# Shaping an antibody against a thioredoxin-like protein

The target is a thioredoxin-like fold domain-containing protein from the Asgard group: MTDENGEETEAEDDSEKVEIILFKSDTCAFCPRAEEVLRQTIEDFDPGMFKITTYNVSEDPEKAEEFGVFALPTIIIGGMSVTGIPDPEMLLKMILGSKIGMRR

The starting antibody Fv, with heavy (HC) and light (LC) chains each numbered sequentially: VH: EVQLVESGGGLVQPGGSLRLSCAASGFQFNLQSMNWVRQAPGKGLEWVGEIKSKASGYTTHYAESVKGRFTISRDDSKNSLYLQMNSLKTEDTAVYYCARAIVVVSGFDEHVAIFDPWGQGTTVTVSS VL: DIVMTQTPLSLSVTPGQPASISCKSSQSLVASDGKSFLNWVLQKPGQSPQRLIYEASNRFSGVPDRFSGSGSGTDFTLKISRVEAEDVGVYYCMQGLTPVTFGQGTKLEIK

Co-folded model of the target and the binder:
């Protein structure tokens, strides 16, 4: 449970992180661009701020139903979804809004 | 096997109170906006209100017809949604559905794209 | 509140014939990215409501392609190209802004 240095990684306290969930598939033409926009949007943030999970609907179609995903790509932040290739400024607003809600 | 099951309906006199429950299973309840929708006998669907996720601050909104009388709450540890109904009127007679809202952000706008799933409903009758 | 007005409120259709349902909103449903947040819901007899169309024109998975939605802004239409017996029920348009509001419903019957 510890790294090479015996150090505990406090970044594993997921209750304080902004959770970002990405849904994609093997055949989704827009998904690579959506992944790139997400990566670019968050690259200037502390990586420890996020818990990022990716589901491939081709491999795990039941996860789409579990999260209410009906179109691809879908990015979920704070229980809200954006479908298609996202607007970077909107992703930022969703991230910041989720962080503010979690601090309450 | 995404599922919602309502309970707590019954017969109540005008001015009375009733508390409905909705048990969720098979999905990430804590991440979802949850809603109540009702349907009076022989009538159409009427949105009652919503409660948002913890990440959205558990914010609630109500239809004007129930504002001040109904309170929506949730317990994420129990995957449960509640509707506290006070000062009940005969006009509140309906089947009450709980529903998961699939909320989408489009541009700068937040919208319910659909309710899915819906529960089977629980009947509330307000009558003397 | 945004008022949603459906016409007709009742529709009786011979099997195999087309059906058309109009929904009008009291104000624009166009989002800042140009999408219209109008949805269609079907309630079959004795059942809970079920999803049909999102963002005016997109079918959910499993919805037959004889269903099509169109329109933007304040005027929307649901069309069924060839009505089948399984299509009976009450159709509601729904707008997704808070507070969420539904049209009155259109009852579709087979004659």
């Amino acid at each position: 449970m510890t790294d090479e240095n015996g150090e505990e990684t406090e970044a594993e306290d997921d209750s304080e992180k902004v959770e970002i969930i990405l849904f994609k598939s093997d055949t989704c033409a827009f998904c690579p661009r959506a992944e790139e926009v997400l990566r670019q949007t968050i690259e200037d943030f502390d990586p420890g701020m996020f818990k990022i999970t990716t589901y491939n609907v081709s491999e795990d179609p039941e996860k789409a139903e579990e999260f209410g995903v009906f179109a691809l790509p879908t990015i979920i932040i704070g229980g809200m979804s954006v479908t298609g290739i996202p607007d970077p400024e909107m992703l930022l607003k969703m991230i910041l809004g989720s962080k503010i809600g979690m601090r309450r | 096997e995404v599922q919602l099951v309502e309970s707590g309906g019954g017969l109540v006199q005008p001015g009375g109170s009733l508390r409905l429950s909705c048990a969720a299973s098979g999905f990430q309840f804590n991440l979802q906006s949850m809603n109540w929708v009702r349907q009076a006998p022989g009538k159409g669907l009427e949105w009652v209100g919503e409660i948002k996720s913890k990440a959205s601050g558990y914010t609630t909104h109500y239809a004007e017809s129930v504002k001040g009388r109904f309170t929506i709450s949730r317990d994420d540890s129990k995957n449960s949604l509640y509707l506290q109904m006070n000062s009940l009127k005969t006009e509140d007679t309906a089947v009450y559905y709980c529903a998961r809202a699939i909320v989408v952000v489009s541009g700068f706008d937040e919208h319910v794209a659909i309710f899915d799933p819906w529960g089977q409903g629980t009947t509330v009758t307000v009558s003397s | 509140d945004i008022v949603m007005t459906q016409t007709p409120l009742s529709l009786s259709v011979t099997p195999g014939q087309p059906a058309s349902i109009s929904c009008k909103s009291s104000q624009s449903l166009v989002a800042s990215d140009g999408k219209s947040f109008l949805n269609w819901v079907l309630q079959k007899p004795g059942q809970s409501p079920q999803r049909l169309i999102y963002e005016a024109s997109n079918r959910f998975s499993g919805v037959p392609d004889r269903f099509s939605g169109s329109g933007s802004g304040t005027d929307f239409t649901l069309k069924i190209s060839r009505v089948e017996a399984e299509d009976v029920g009450v159709y509601y348009c729904m707008q997704g802004l808070t507070p969420v509001t539904f049209g009155q419903g259109t009852k579709l019957e087979i004659k």

All structures and outcomes here are computed predictions, and none has been checked by experiment.

## The heavy-chain loops

HC Gln28, in CDR-H1, hydrogen-bonds to target Glu66 and rests against both Glu66 and Phe67. What happens when we change glutamine 28 to proline?

The mutation is predicted to improve binding greatly, and this variant becomes the current lead. Proline touches the same target residues but gives up the hydrogen bond. Elsewhere, HC Ser56 gains a hydrogen bond to the backbone of target Gly78, while HC Leu31 and HC Phe108 lose contacts. These shifts do not readily explain so large a gain.

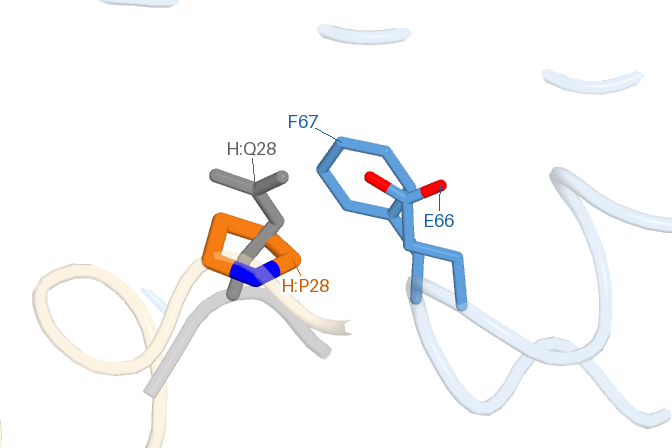
HC glutamine 28 to proline, with the old side chain gray, the new one orange, and target Glu66 and Phe67 blue. These views use one predicted model apiece and draw its polar contacts as dashes; the text follows the consensus of the predictions, so the two can differ.

In CDR-H3, HC Val105 sits among target Met80, Met90 and Met94 and pairs its backbone with that of target Ser81. How do the methionines receive valine 105 to phenylalanine?

This variant is a poorer predicted binder than the current lead, so valine stays. The ring keeps the same partners, though the HC Ser56 hydrogen bond disappears. The methionine patch may suit a compact hydrophobic group better than a bulky one.

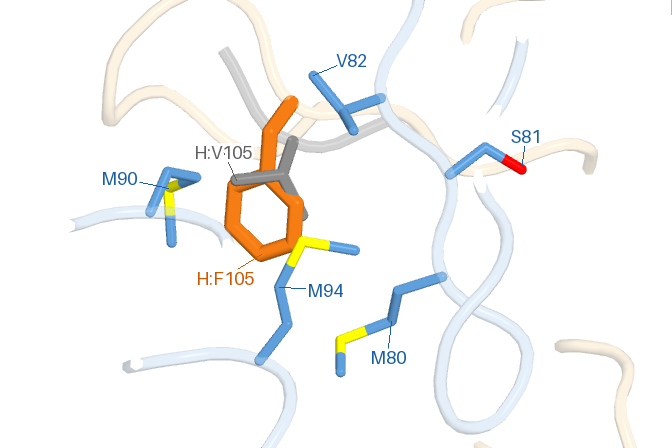
HC valine 105 to phenylalanine, with target Met80, Ser81, Met90 and Met94.

HC Ser53, in CDR-H2, only grazes target Gly78 and Gly79. What would you expect from serine 53 to asparagine?

It is predicted to boost binding and is carried forward alongside HC Pro28. Asparagine hydrogen-bonds to the backbone of target Gly78 as HC Ser56 lets go of it. A glycine loop mainly offers backbone groups, which the longer amide probably reaches more easily.

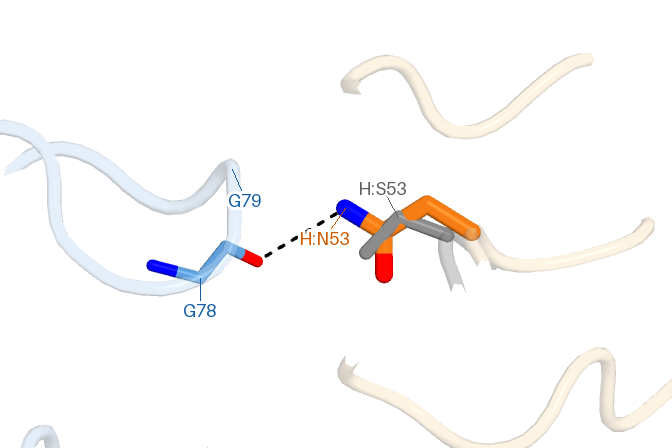
HC serine 53 to asparagine, beside target Gly78 and Gly79.

Back in CDR-H1, HC Gln32 makes only glancing contact with target Phe67. How does glutamine 32 to phenylalanine fare?

The result is a better predicted binder, which takes over as the current lead. The new ring settles against target Phe67, and the likely benefit is the burial of nonpolar surface between two aromatic side chains.

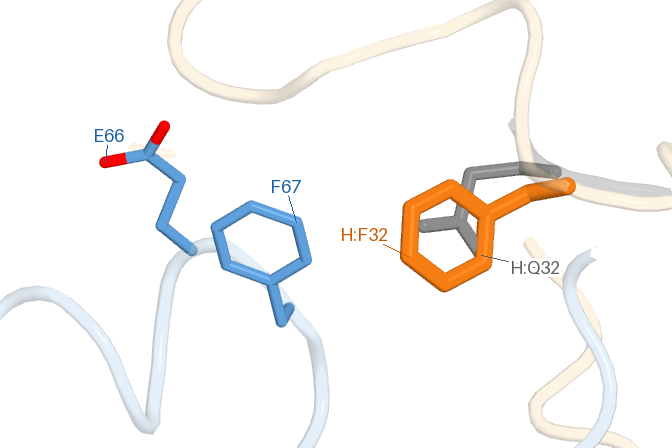
HC glutamine 32 to phenylalanine, near target Glu66 and Phe67.

## The target's stretch from Glu65 to Phe70

LC Phe60, in CDR-L2, leans on target Phe70. What comes of changing phenylalanine 60 to leucine?

Predicted binding is about the same, and the current lead stands. Leucine still meets target Phe70, and HC Ile114 now joins it. An aliphatic side chain apparently serves here as well as a ring.

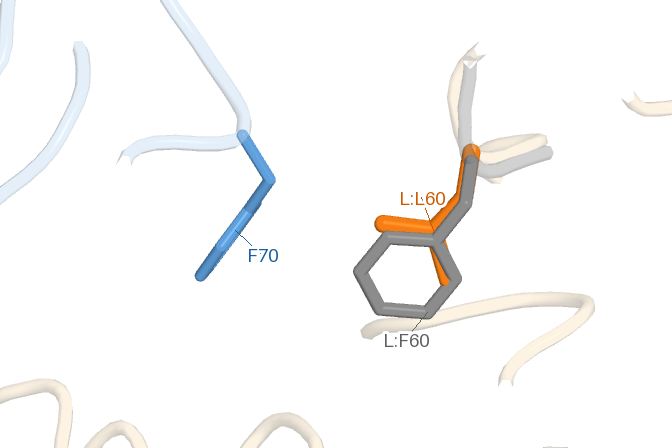
LC phenylalanine 60 to leucine, beside target Phe70.

HC Arg100, at the base of CDR-H3, hydrogen-bonds to the backbone of target Glu65 and Glu66. Where does arginine 100 to tyrosine take us?

It is predicted to impair binding severely, so arginine remains. The tyrosine cannot be placed reliably, leaving no new contacts to interpret. Arginine's long reach and hydrogen-bond donors plausibly suit the carbonyls at the end of this target helix in a way tyrosine cannot match.

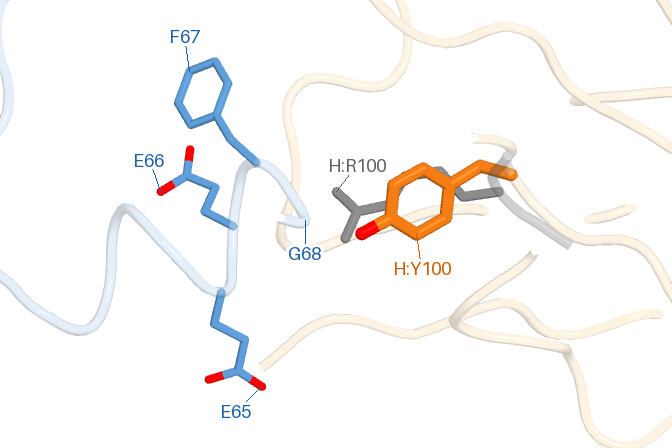
HC arginine 100 to tyrosine, with target Glu65, Glu66, Phe67 and Gly68.

Along the same loop, HC Ile102 lies against target Gly68 and Phe70. What does isoleucine 102 to glutamine do?

This mutation is predicted to diminish binding and is dropped. Glutamine reaches both target residues, so the difference probably lies in chemistry: a polar amide is a poor substitute for hydrocarbon beside an aromatic ring.

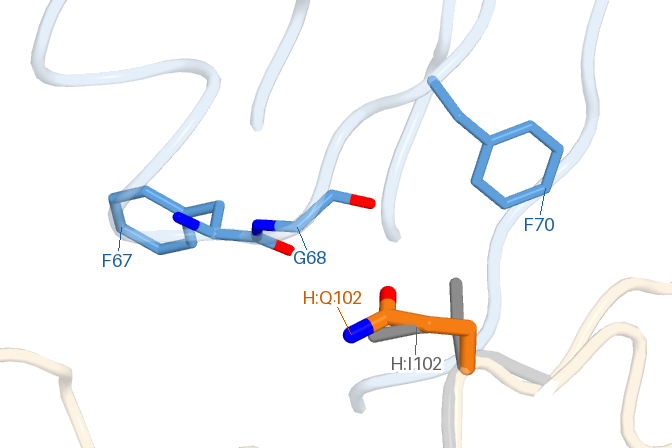
HC isoleucine 102 to glutamine, with target Phe67, Gly68 and Phe70.

## Around the rim of the site

HC Gly57, in CDR-H2, uses its backbone to hydrogen-bond to target Arg104. What follows from glycine 57 to tryptophan?

Predicted binding hardly moves, and glycine is retained. Tryptophan spreads over target Ile100, Gly101 and Arg104, but the hydrogen bond is gone. The gain and the loss may cancel.

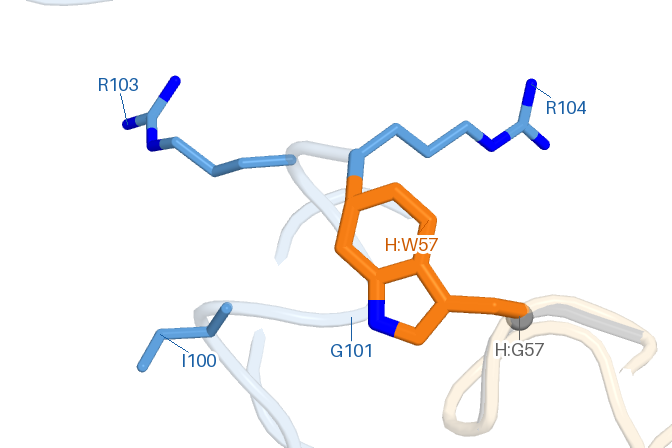
HC glycine 57 to tryptophan, with target Ile100, Gly101, Arg103 and Arg104.

In CDR-L1, LC Lys35 hydrogen-bonds to target Thr83. How does the complex respond to lysine 35 to threonine?

The variant is a comparable predicted binder and is not adopted. The shorter threonine makes no consistent contact with the target, suggesting that the lysine's bond adds little, perhaps because water competes for it.

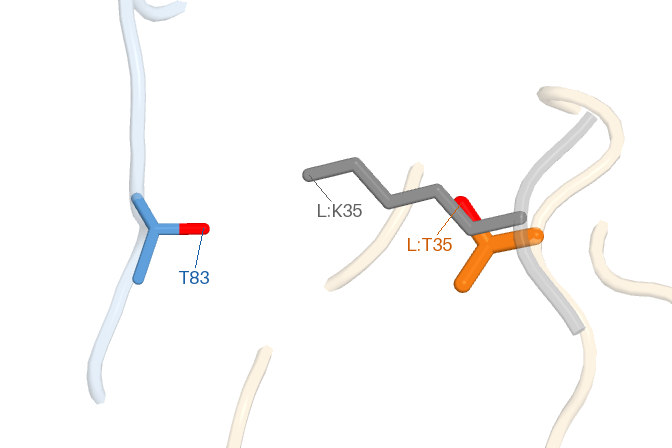
LC lysine 35 to threonine, shown with target Thr83.

HC Phe27, in CDR-H1, rests on target Glu66. What if we change phenylalanine 27 to asparagine?

Binding is predicted to stay level, leaving the current lead in place. Asparagine still touches target Glu66, and HC Leu31 picks up a contact with target Gly79. The glutamate does not seem to need a large hydrophobic neighbour.

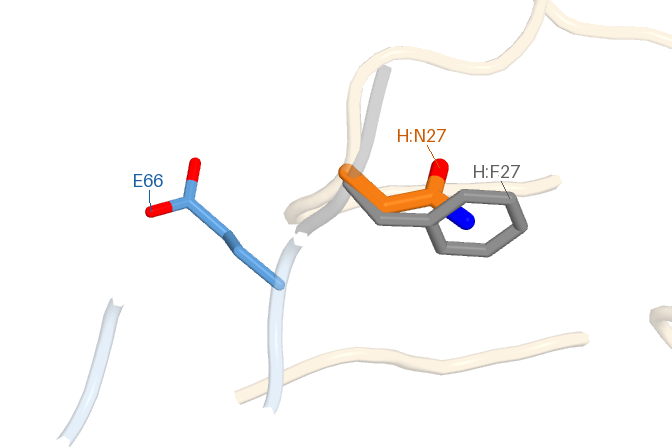
HC phenylalanine 27 to asparagine, beside target Glu66.

And at that same contact with target Glu66, what about HC phenylalanine 27 to histidine?

Again predicted binding is essentially unchanged, and phenylalanine stays. Histidine preserves the contact, and with such different side chains performing alike, the position looks permissive.

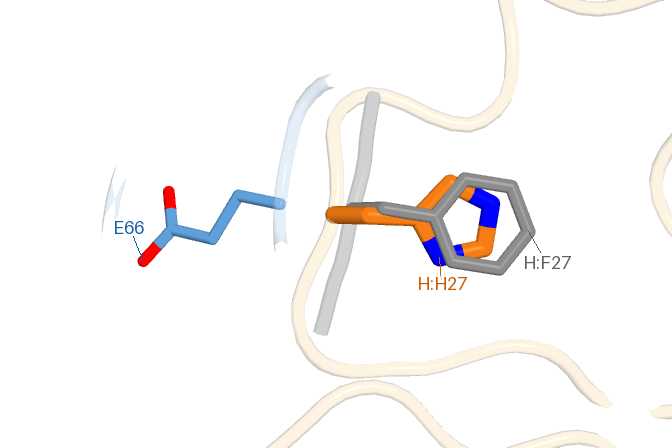
HC phenylalanine 27 to histidine, beside target Glu66.

HC Lys54, in CDR-H2, just brushes target Gly101. What is the effect of lysine 54 to proline?

It makes no clear difference to predicted binding and is left behind. Proline's contact with target Gly101 is equally faint, so neither side chain is likely to contribute much.

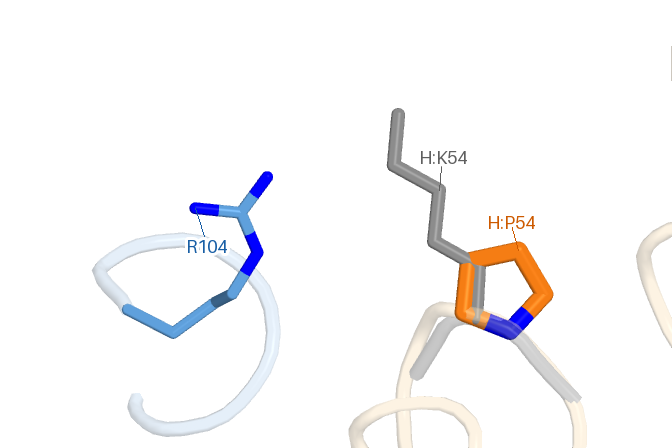
HC lysine 54 to proline, shown with target Arg104.

HC Gly107, in CDR-H3, scarcely reaches target Met90. How would you rank glycine 107 to leucine?

It is predicted to bind about as well as the current lead, which keeps its glycine. Leucine contacts target Glu89 and Met90, and its backbone hydrogen-bonds to target Lys93. Meanwhile HC Val103 loses touch with target Met80, which may offset those additions.

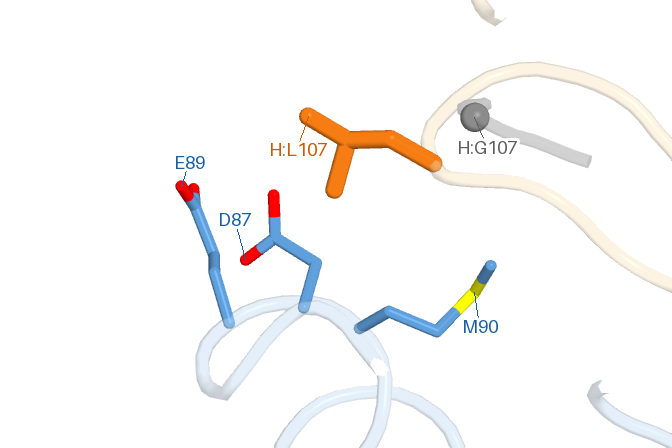
HC glycine 107 to leucine, with target Asp87, Glu89 and Met90.

## The target's glycine loop and aromatic patch

Recall that HC Asn53 hydrogen-bonds to the backbone of target Gly78. What happens with asparagine 53 to leucine?

The mutation is predicted to impair binding, so asparagine is kept. Leucine lies against target Gly78 and Gly79 without the hydrogen bond, while HC Ala55 and HC Leu31 lose contacts. Since leucine and asparagine are similar in size, the comparison suggests that this site needs polarity as well as reach.

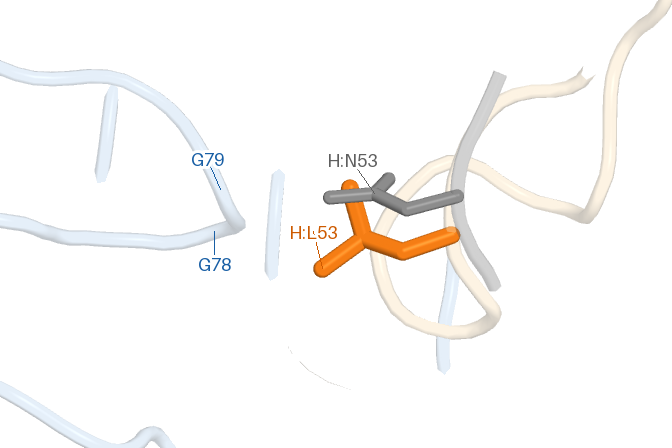
HC asparagine 53 to leucine, beside target Gly78 and Gly79.

LC Tyr54, a framework residue, presses against target Phe70. What should we expect from tyrosine 54 to lysine?

We get a poorer predicted binder, and tyrosine remains. Lysine still touches target Phe70, but HC Val104 and HC Ala113 lose that contact as HC Ile114 gains it. The tyrosine ring may help organize the nonpolar cluster in a way a flexible, charged chain does not.

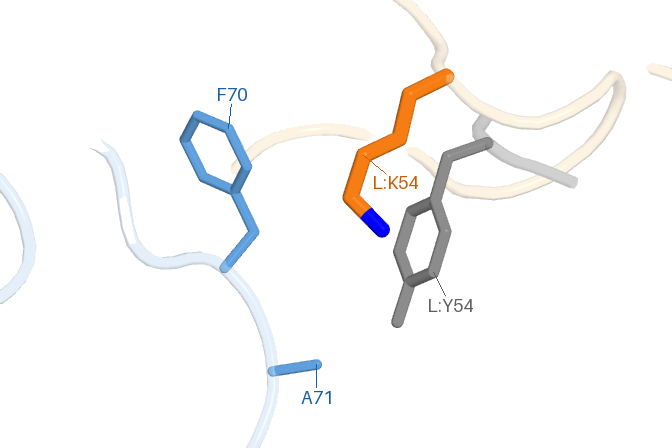
LC tyrosine 54 to lysine, with target Phe70 and Ala71.

HC Ile102 still spans target Gly68 and Phe70 in the current lead. How does isoleucine 102 to alanine compare?

It is predicted to diminish binding and is set aside. Alanine meets target Phe70 but no longer reaches Gly68. Taken with the glutamine variant, this suggests that the position needs both bulk and nonpolar character.

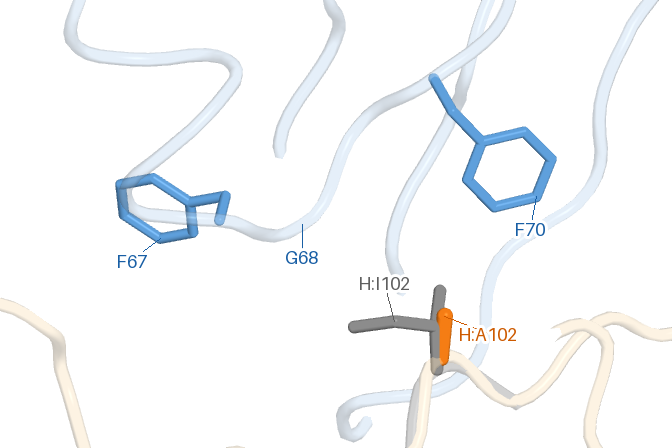
HC isoleucine 102 to alanine, with target Phe67, Gly68 and Phe70.

HC Pro28 sits against target Glu66 and Phe67. What does proline 28 to lysine bring?

Predicted binding is much the same, so proline stays. Lysine keeps only the contact with target Phe67 and forms no salt bridge to Glu66. Proline's rigidity therefore seems unnecessary, and the earlier gain may owe more to removing glutamine.

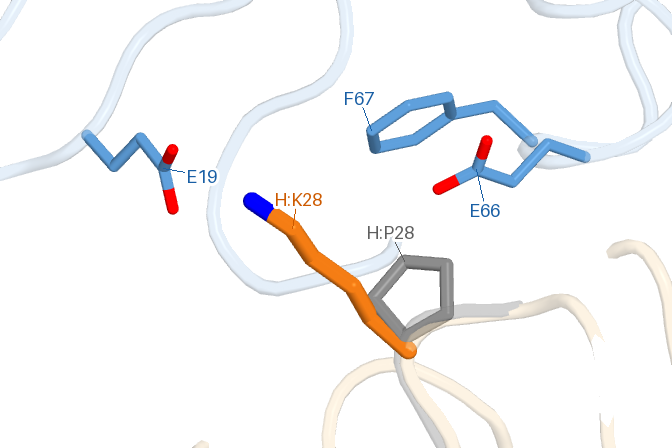
HC proline 28 to lysine, with target Glu19, Glu66 and Phe67.

## The interface as a whole

The best design overall combines three HC mutations: glutamine 28 to proline, serine 53 to asparagine and glutamine 32 to phenylalanine. It is a far better predicted binder than the start, and its interface is modelled with confidence.

Its sequence is: VH: EVQLVESGGGLVQPGGSLRLSCAASGFPFNLFSMNWVRQAPGKGLEWVGEIKNKASGYTTHYAESVKGRFTISRDDSKNSLYLQMNSLKTEDTAVYYCARAIVVVSGFDEHVAIFDPWGQGTTVTVSS VL: DIVMTQTPLSLSVTPGQPASISCKSSQSLVASDGKSFLNWVLQKPGQSPQRLIYEASNRFSGVPDRFSGSGSGTDFTLKISRVEAEDVGVYYCMQGLTPVTFGQGTKLEIK

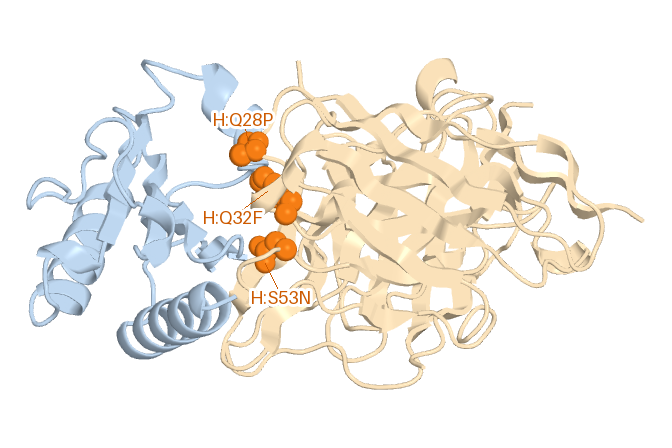
The whole final complex, with the target pale blue, the binder pale orange and the side chains that differ from the start as orange spheres.

So what does this target want from a binder? The predictions favor nonpolar company for its aromatic residues: phenylalanine at HC 32 against target Phe67, and isoleucine at HC 102 with tyrosine at LC 54 around target Phe70. They also favor side chains that hydrogen-bond to the target's backbone, with arginine at HC 100 for Glu65 and Glu66 and asparagine at HC 53 for Gly78. Compact HC Val105 suits the methionine patch, where CDR-H3 pairs with the backbone of target Ser81. At HC 28, proline is favored over glutamine, and lysine does about as well as proline.

The predictions argue against tyrosine at HC 100, a bulky ring at HC 105, a small or polar residue at HC 102, leucine at HC 53 and lysine at LC 54. HC 27, 54, 57 and 107 and LC 35 and 60 tolerate the mutations tried, but even those that add contact bring no clear gain in predicted binding.